# Designing a minibinder for a rubrerythrin domain protein

The target is a rubrerythrin diiron-binding domain-containing protein from Chloroflexota.

Target sequence: MDWNTPKGILRHGMSIERDGYNFYKQAAERASGERGKAMFLDLANQEEEHLRLLMAEYRALDAGEGWLPYEQAMGSDFPINPADPDLPGEEPPDDMPVFSPDREISLESDIAALAFGMETEEISRELYVQGAEETDDPRAKEAYKFLIDQEEKHYQLLQNTHDYLTDNQTWWDSEEYPFFIG

Starting binder, the first baseline: MDEAKRAFIEFLRKTLEKLERLERHVEERAENAGRNGGGRDAREFIAFAIRFVRRRLRRLERILEEVESS

Structure prediction before any mutation:
């Protein structure tokens, strides 16, 4: 893979979004409450949307069609398995991290997942900032800006949730988040 | 090596440093959890997180090697 190209950066992003999907799915399976499970599942679903966007843009570039408007790319209807997508090129062999499915859950586990998620979202955002800086294509810049804004929203949600759990030692009871992040 | 390639290599190196710091942070949490009698689920999650970070580290190291040698 020629990583220092638009397709190379997109391909790196696909690995990140796949990993994020799998992380949040496993965090949801271990969430200590229904609100935590719902939040982690929503984050996983958003990672799948981002993966679809990146794959659609990659396919368009690979076909010589140029960048798509990101809304069109994200709305593409080709099938994906977000947990194990068919990504172009090979990756180095690696351990597939697996979480035991038979655990009763703890708030400590939720707090750890939130803190870890914050750090990984920051690292993901920086990739897309780099992608936006390396291109002059306005559609590419708009796609990366969308992803950057999404990662910032994820970071803020995770930070606010982390602070709530550490302050209150429990998930909230209402269906709405106690804080609104756009 | 042109300016764009040099900037990309520098970006990859900075990202690697951040992942290495994250790995150390997670390892410290694992050590503290063991000493403080933290819950089994918390320790298992921390072990999972360490493997996850190491997976990303190995991937990034190979990307960097490939770019530097090209």
């Amino acid at each position: 893979m020629d990583w220092n190209t638009p397709k190379g950066i997109l391909r790196h992003g696909m690995s990140i979004e796949r990993d994020g999907y799998n992380f949040y799915k496993q965090a949801a399976e271990r969430a200590s409450g229904e609100r935590g499970k719902a939040m982690f599942l929503d984050l996983a679903n958003q990672e799948e949307e981002h993966l679809r966007l990146l794959m659609a843009e990659y396919r368009a570039l690979d076909a010589g069609e140029g960048w798509l408007p990101y809304e069109q790319a994200m709305g593409s209807d080709f099938p994906i398995n977000p947990a194990d997508p068919d990504l172009p090129g090979e990756e180095p062999p690696d351990d597939m991290p697996v979480f035991s499915p038979d655990r009763e859950i703890s708030l400590e586990s939720d707090i750890a997942a939130l803190a870890f998620g914050m750090e990984t979202e920051e690292i993901s955002r920086e990739l897309y900032v780099q992608g936006a800086e390396e291109t002059d294509d306005p559609r590419a810049k708009e796609a990366y800006k969308f992803l950057i804004d999404q990662e910032e929203k994820h970071y803020q949600l995770l930070q606010n949730t982390h602070d709530y759990l550490t302050d209150n030692q429990t998930w909230w009871d209402s269906e709405e988040y106690p804080f609104f992040i756009g | 090596m042109d300016e764009a390639k040099r900037a990309f290599i520098e970006f990859l190196r900075k990202t690697l440093e951040k992942l290495e710091r994250l790995e150390r942070h997670v390892e410290e949490r694992a050590e503290n959890a063991g000493r403080n009698g933290g819950g089994r689920d918390a320790r298992e999650f921390i072990a999972f997180a360490i493997r996850f970070v190491r997976r990303r580290l190995r991937r990034l190291e190979r990307i960097l090697e490939e770019v530097e040698s090209s």

All structures here are predicted, and every outcome comes from comparing computed interfaces, not from measurement.

## Charged side chains along the helices

Problem: What does the replacement R51Q, in the binder's second helix, do?

Solution: This candidate is expected to be a much stronger binder and becomes the baseline. Arginine and glutamine both rest against target Pro97, so the local contact does not explain the gain. Elsewhere, binder Phe45 trades target Ala112 for Ile105 and Ser109.

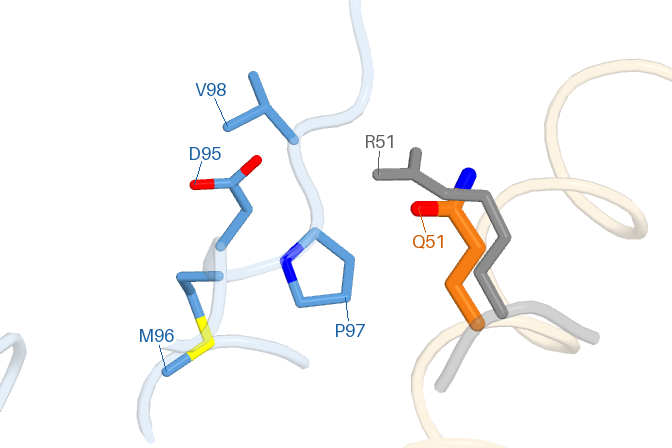
R51Q near target Met96 and Pro97, with the old side chain gray, the new one orange and target residues blue. In every panel, a dashed line is a polar contact in that particular model; a bond that most other predictions lack is treated as absent in the text.

Problem: How do K18R in the first helix and D41G in the second fare together?

Solution: They are expected to help, and both join R51Q in the baseline. Lys18 forms a salt bridge with target Glu126, while arginine's broader charged group also reaches Glu119 and Glu122. Position 41 exchanges a salt bridge with target Arg103 for a backbone hydrogen bond to Asp102. The pose shifts, and neither replacement can be credited alone.

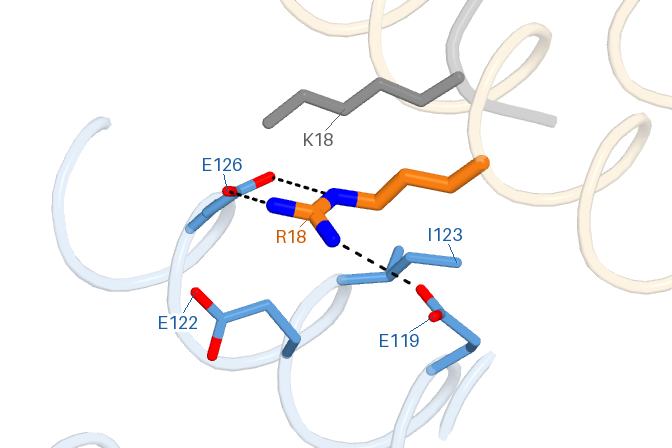
K18R beside target Glu119, Glu122, Ile123 and Glu126.

Problem: What follows from R55N in the second helix?

Solution: The predicted effect is strongly negative. Asn55 still touches target Asp94 but cannot form arginine's salt bridge, suggesting that this acidic loop favors a positive partner. Binder Arg40 and Ala42 also lose their backbone hydrogen bonds to target Asp102.

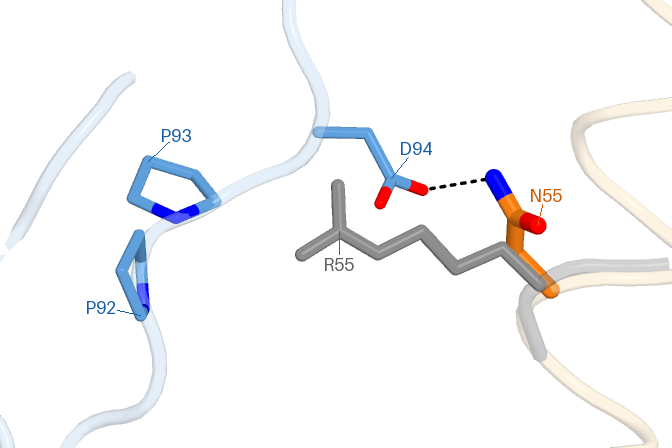
R55N beside target Pro92, Pro93 and Asp94.

## The aromatic center and its surroundings

Problem: A candidate combines G39S in the binder's loop with F52Y in the second helix. How does it compare?

Solution: It is expected to be a much weaker binder, and cannot be placed reliably on the target. In the baseline, Gly39 grazes target Asp102, and Phe52 nestles among residues including target Phe23, Met96 and Phe116. An added hydroxyl or a less flexible loop might be responsible.

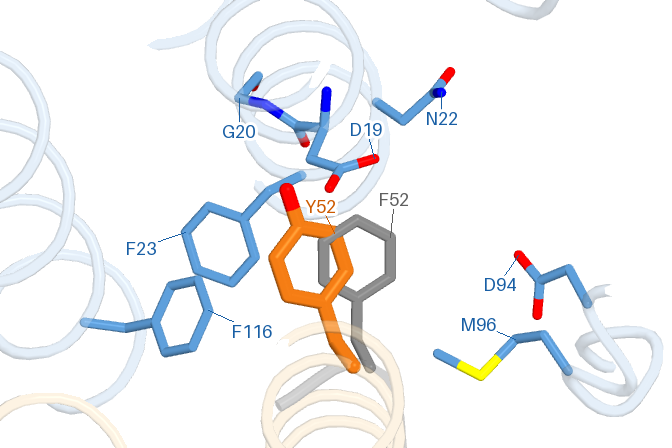
F52Y among target Asp19, Phe23, Met96 and Phe116.

Problem: Does A7D, early in the first helix, make a difference?

Solution: Predicted binding is essentially unchanged, and the baseline stays. Ala7 only brushes target Gln130 and Glu134. Aspartate brings a like charge near Glu134, apparently at little cost in this peripheral spot.

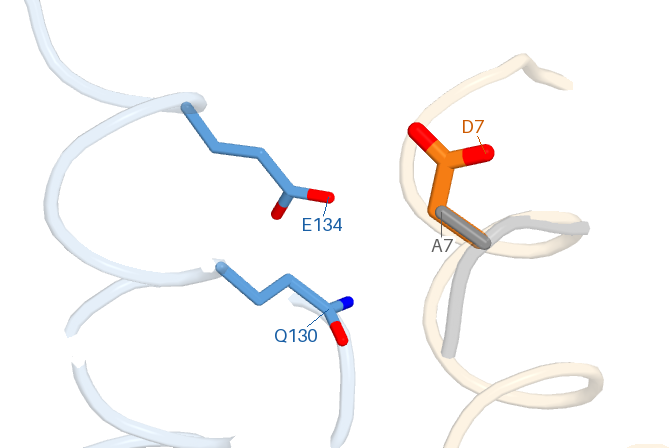
A7D near target Gln130 and Glu134.

Problem: What if A7D comes with F48M in the second helix?

Solution: The pair is expected to hurt greatly, and no dependable pose emerges. The baseline's Phe48 lies against target Phe23, Gln26, Met96, Pro97 and Phe99. Since A7D alone is neutral, exchanging this flat ring for flexible methionine is the likelier cause.

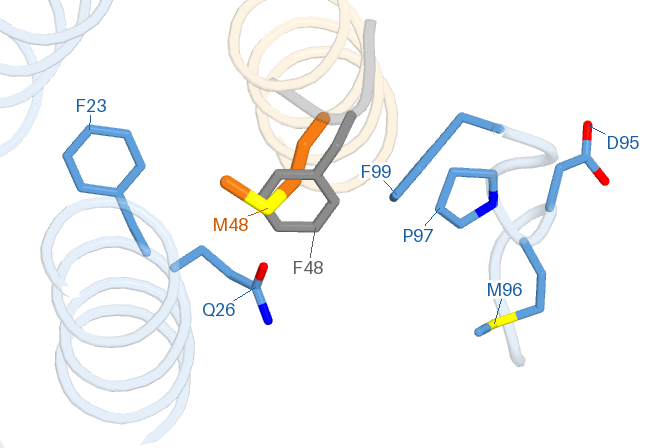
F48M among target Phe23, Gln26, Pro97 and Phe99.

Problem: How does a candidate with T15S in the first helix and E44D in the second perform?

Solution: A much weaker binder is expected. Ser15 keeps threonine's contact with target Ile123. Glu44 hydrogen-bonds to the side chain and backbone of target Ser100, whereas the shorter Asp44 merely skims Phe99. Lost reach is plausible, though this pair cannot separate the replacements.

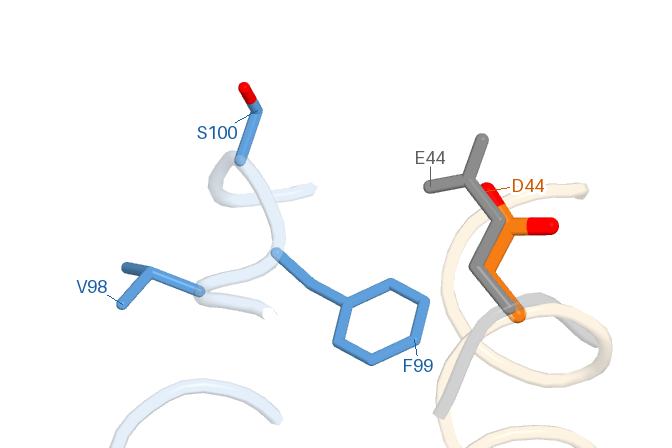
E44D beside target Val98, Phe99 and Ser100.

Problem: What is the effect of L22F, midway along the first helix?

Solution: It is expected to hurt considerably. Leu22 fits against target Ala115, Phe116 and Glu119. Phenylalanine loses Ala115, and binder Arg18 loses its salt bridge to target Glu122, so the bulkier ring may disturb how the helix sits.

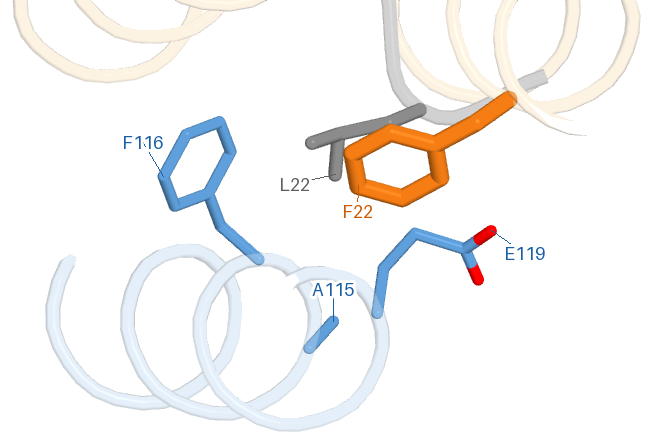
L22F beside target Ala115, Phe116 and Glu119.

## The binder's loop and second helix

Problem: What happens when A7D accompanies G38E in the loop?

Solution: The predicted effect is negative and large. Neither new residue touches the target consistently, nor does Gly38, so direct contacts offer no explanation. Given the neutral result for A7D alone, the loop may need glycine's backbone freedom, or added negative charge may suit this acidic target poorly.

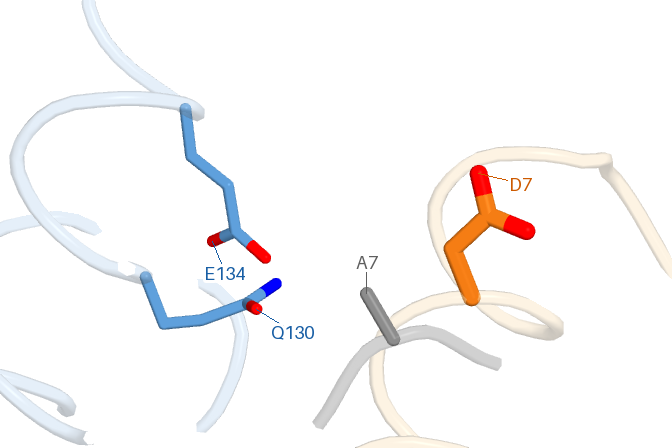
A7D with target Gln130 and Glu134.

Problem: How does F45M, early in the second helix, compare with the baseline?

Solution: This candidate is expected to be a weaker binder. Methionine retains target Phe23, Ala27, Phe99, Ser109 and Ala113 and adds Ala112, but loses Gln26 and Arg30 as the pose shifts. A flexible hydrophobic chain seems only a partial substitute for the ring.

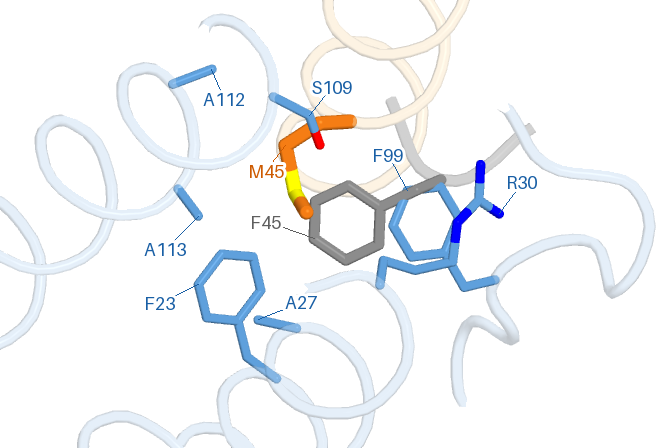
F45M among target Phe23, Ala27, Phe99 and Ala113.

Problem: What about A42T with F45G, in the same stretch of helix?

Solution: Together they are expected to hurt severely. Gly45 scarcely reaches target Arg30 and Ser109, giving up the ring's extensive packing, and may also destabilize the helix. Thr42 meets target Ser106 and Glu108 but lacks Ala42's backbone hydrogen bond to Asp102. Both losses could contribute.

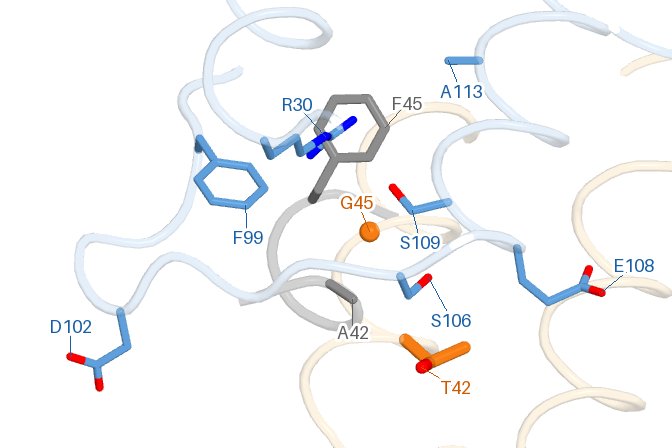
F45G and A42T with target Arg30, Asp102, Ser106, Glu108 and Ser109.

Problem: What results from pairing A42T with R56M, farther along the second helix?

Solution: The candidate is expected to be a far weaker binder. Arg56 forms salt bridges with target Asp19 and Asp94, while uncharged methionine touches Thr120 instead. Thr42 again lacks the bond to target Asp102, so the cause cannot be assigned to either replacement.

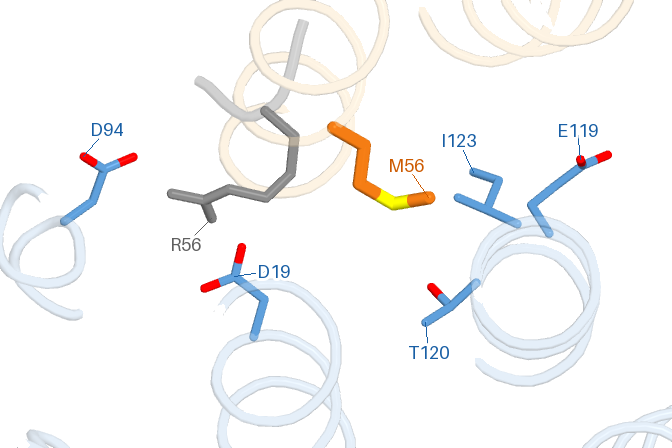
R56M near target Asp19, Asp94 and Thr120.

Problem: How do F48N and R59N, both in the second helix, affect the design?

Solution: Their predicted effect is sharply negative, and the binder's placement is uncertain. Small, polar asparagine probably cannot reproduce either Phe48's hydrophobic packing or Arg59's salt bridges with target Asp19 and Glu91, although it removes a like charge near target Arg18.

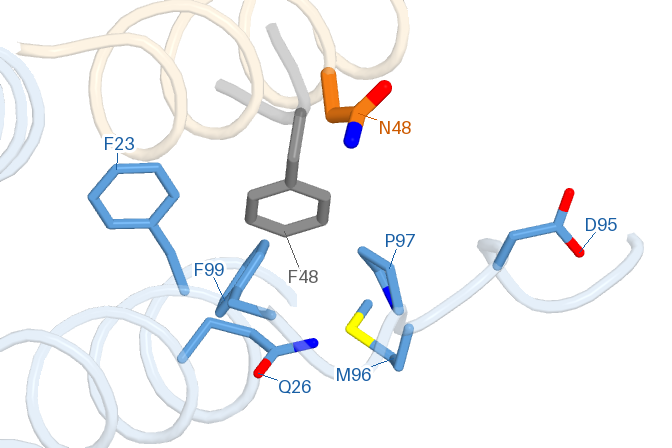
F48N, laid onto the baseline's pose, near target Phe23, Met96, Pro97 and Phe99.

## Contacts across both helices

Problem: What does F8M do near the start of the first helix?

Solution: It is expected to hurt substantially. Phe8 contacts target Trp3 and Asn4, while methionine keeps only Trp3. Distant contacts also disappear, including binder His25 with target Ala115, suggesting that the ring helps seat the whole helix.

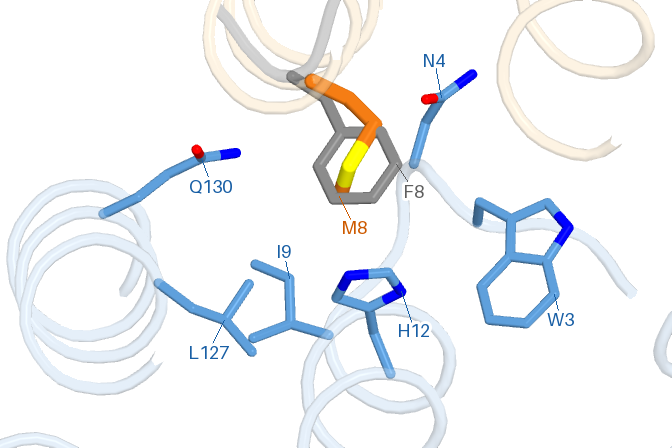
F8M near target Trp3 and Asn4.

Problem: A candidate carries R29M in the first helix and R55N in the second. What is the outcome?

Solution: It is expected to be a much weaker binder. Met29 keeps target Ala112 but loses Ile111 and the salt bridge with Glu108. In a shifted pose, Asn55 hydrogen-bonds to the backbone of target Asp95 but again lacks the Asp94 salt bridge. R55N is very damaging alone, so R29M's share is unknown.

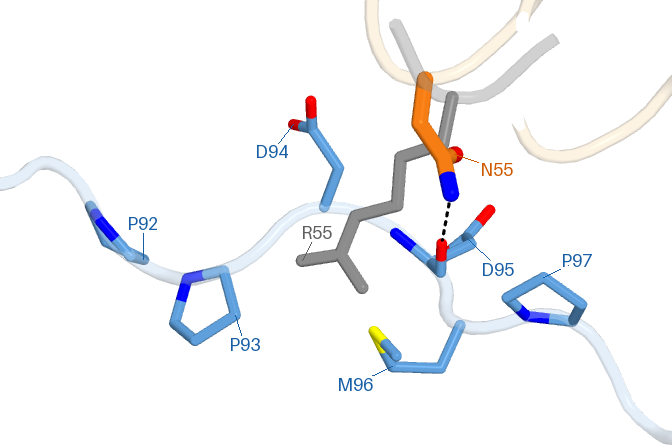
R55N beside target Asp94, Asp95 and Met96.

Problem: What does E44D do by itself?

Solution: The predicted effect is strongly negative. Asp44 leans on target Phe99 and loses glutamate's hydrogen bonds to Ser100. Because the charge is unchanged, side-chain length appears to matter, and this replacement could account for the earlier result with T15S.

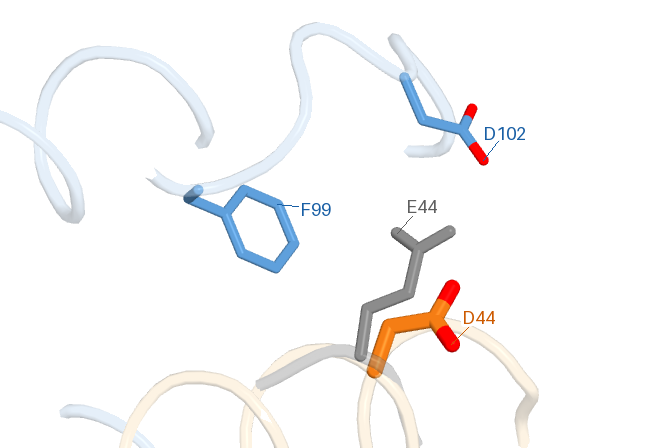
E44D near target Phe99 and Asp102, with the old binder laid onto the new pose.

Problem: How do F52Y and R56L, a turn apart in the second helix, fare?

Solution: A far weaker binder is expected. Tyr52 keeps most of phenylalanine's neighbors but loses target Asp94. Leu56 trades salt bridges with target Asp19 and Asp94 for hydrophobic contact with Phe116 and Ile123, and the pose shifts. The new packing apparently does not compensate, though neither replacement is tested alone.

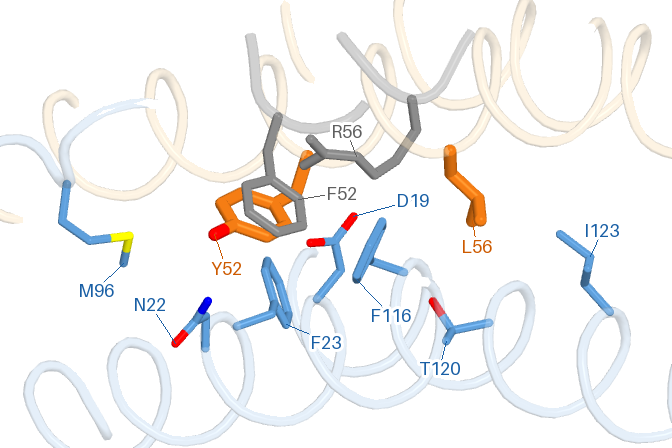
F52Y and R56L among target Asp19, Phe23, Phe116 and Ile123.

## The whole interface

The best design overall carries K18R, D41G and R51Q, and is expected to be a much stronger binder than the start, with a confidently predicted interface.

Final sequence: MDEAKRAFIEFLRKTLERLERLERHVEERAENAGRNGGGRGAREFIAFAIQFVRRRLRRLERILEEVESS

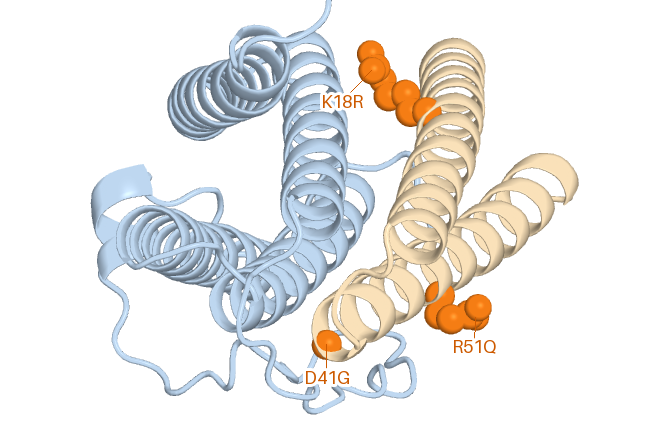
The final complex, with the target pale blue, the binder pale orange and side chains that differ from the start as orange spheres.

The predictions favor a hydrophobic center, with binder Phe45, Phe48 and Phe52 around target Phe23, leucine at 22 against target Phe116, and phenylalanine at 8 against target Trp3. Around it they favor arginines facing the target's acids: binder Arg18 toward Glu119, Glu122 and Glu126, and binder Arg55, Arg56 and Arg59 toward the patch of Asp19, Glu91 and Asp94. Position 51 does better with glutamine, and position 44 with a glutamate long enough to reach target Ser100.

The evidence is clearest at binder positions 8, 22, 44, 45, 51 and 55, where replacements are tested singly. The predictions argue against removing the aromatic rings, enlarging Leu22, shortening Glu44, neutralizing the salt-bridging arginines and, more tentatively, replacing the loop glycines.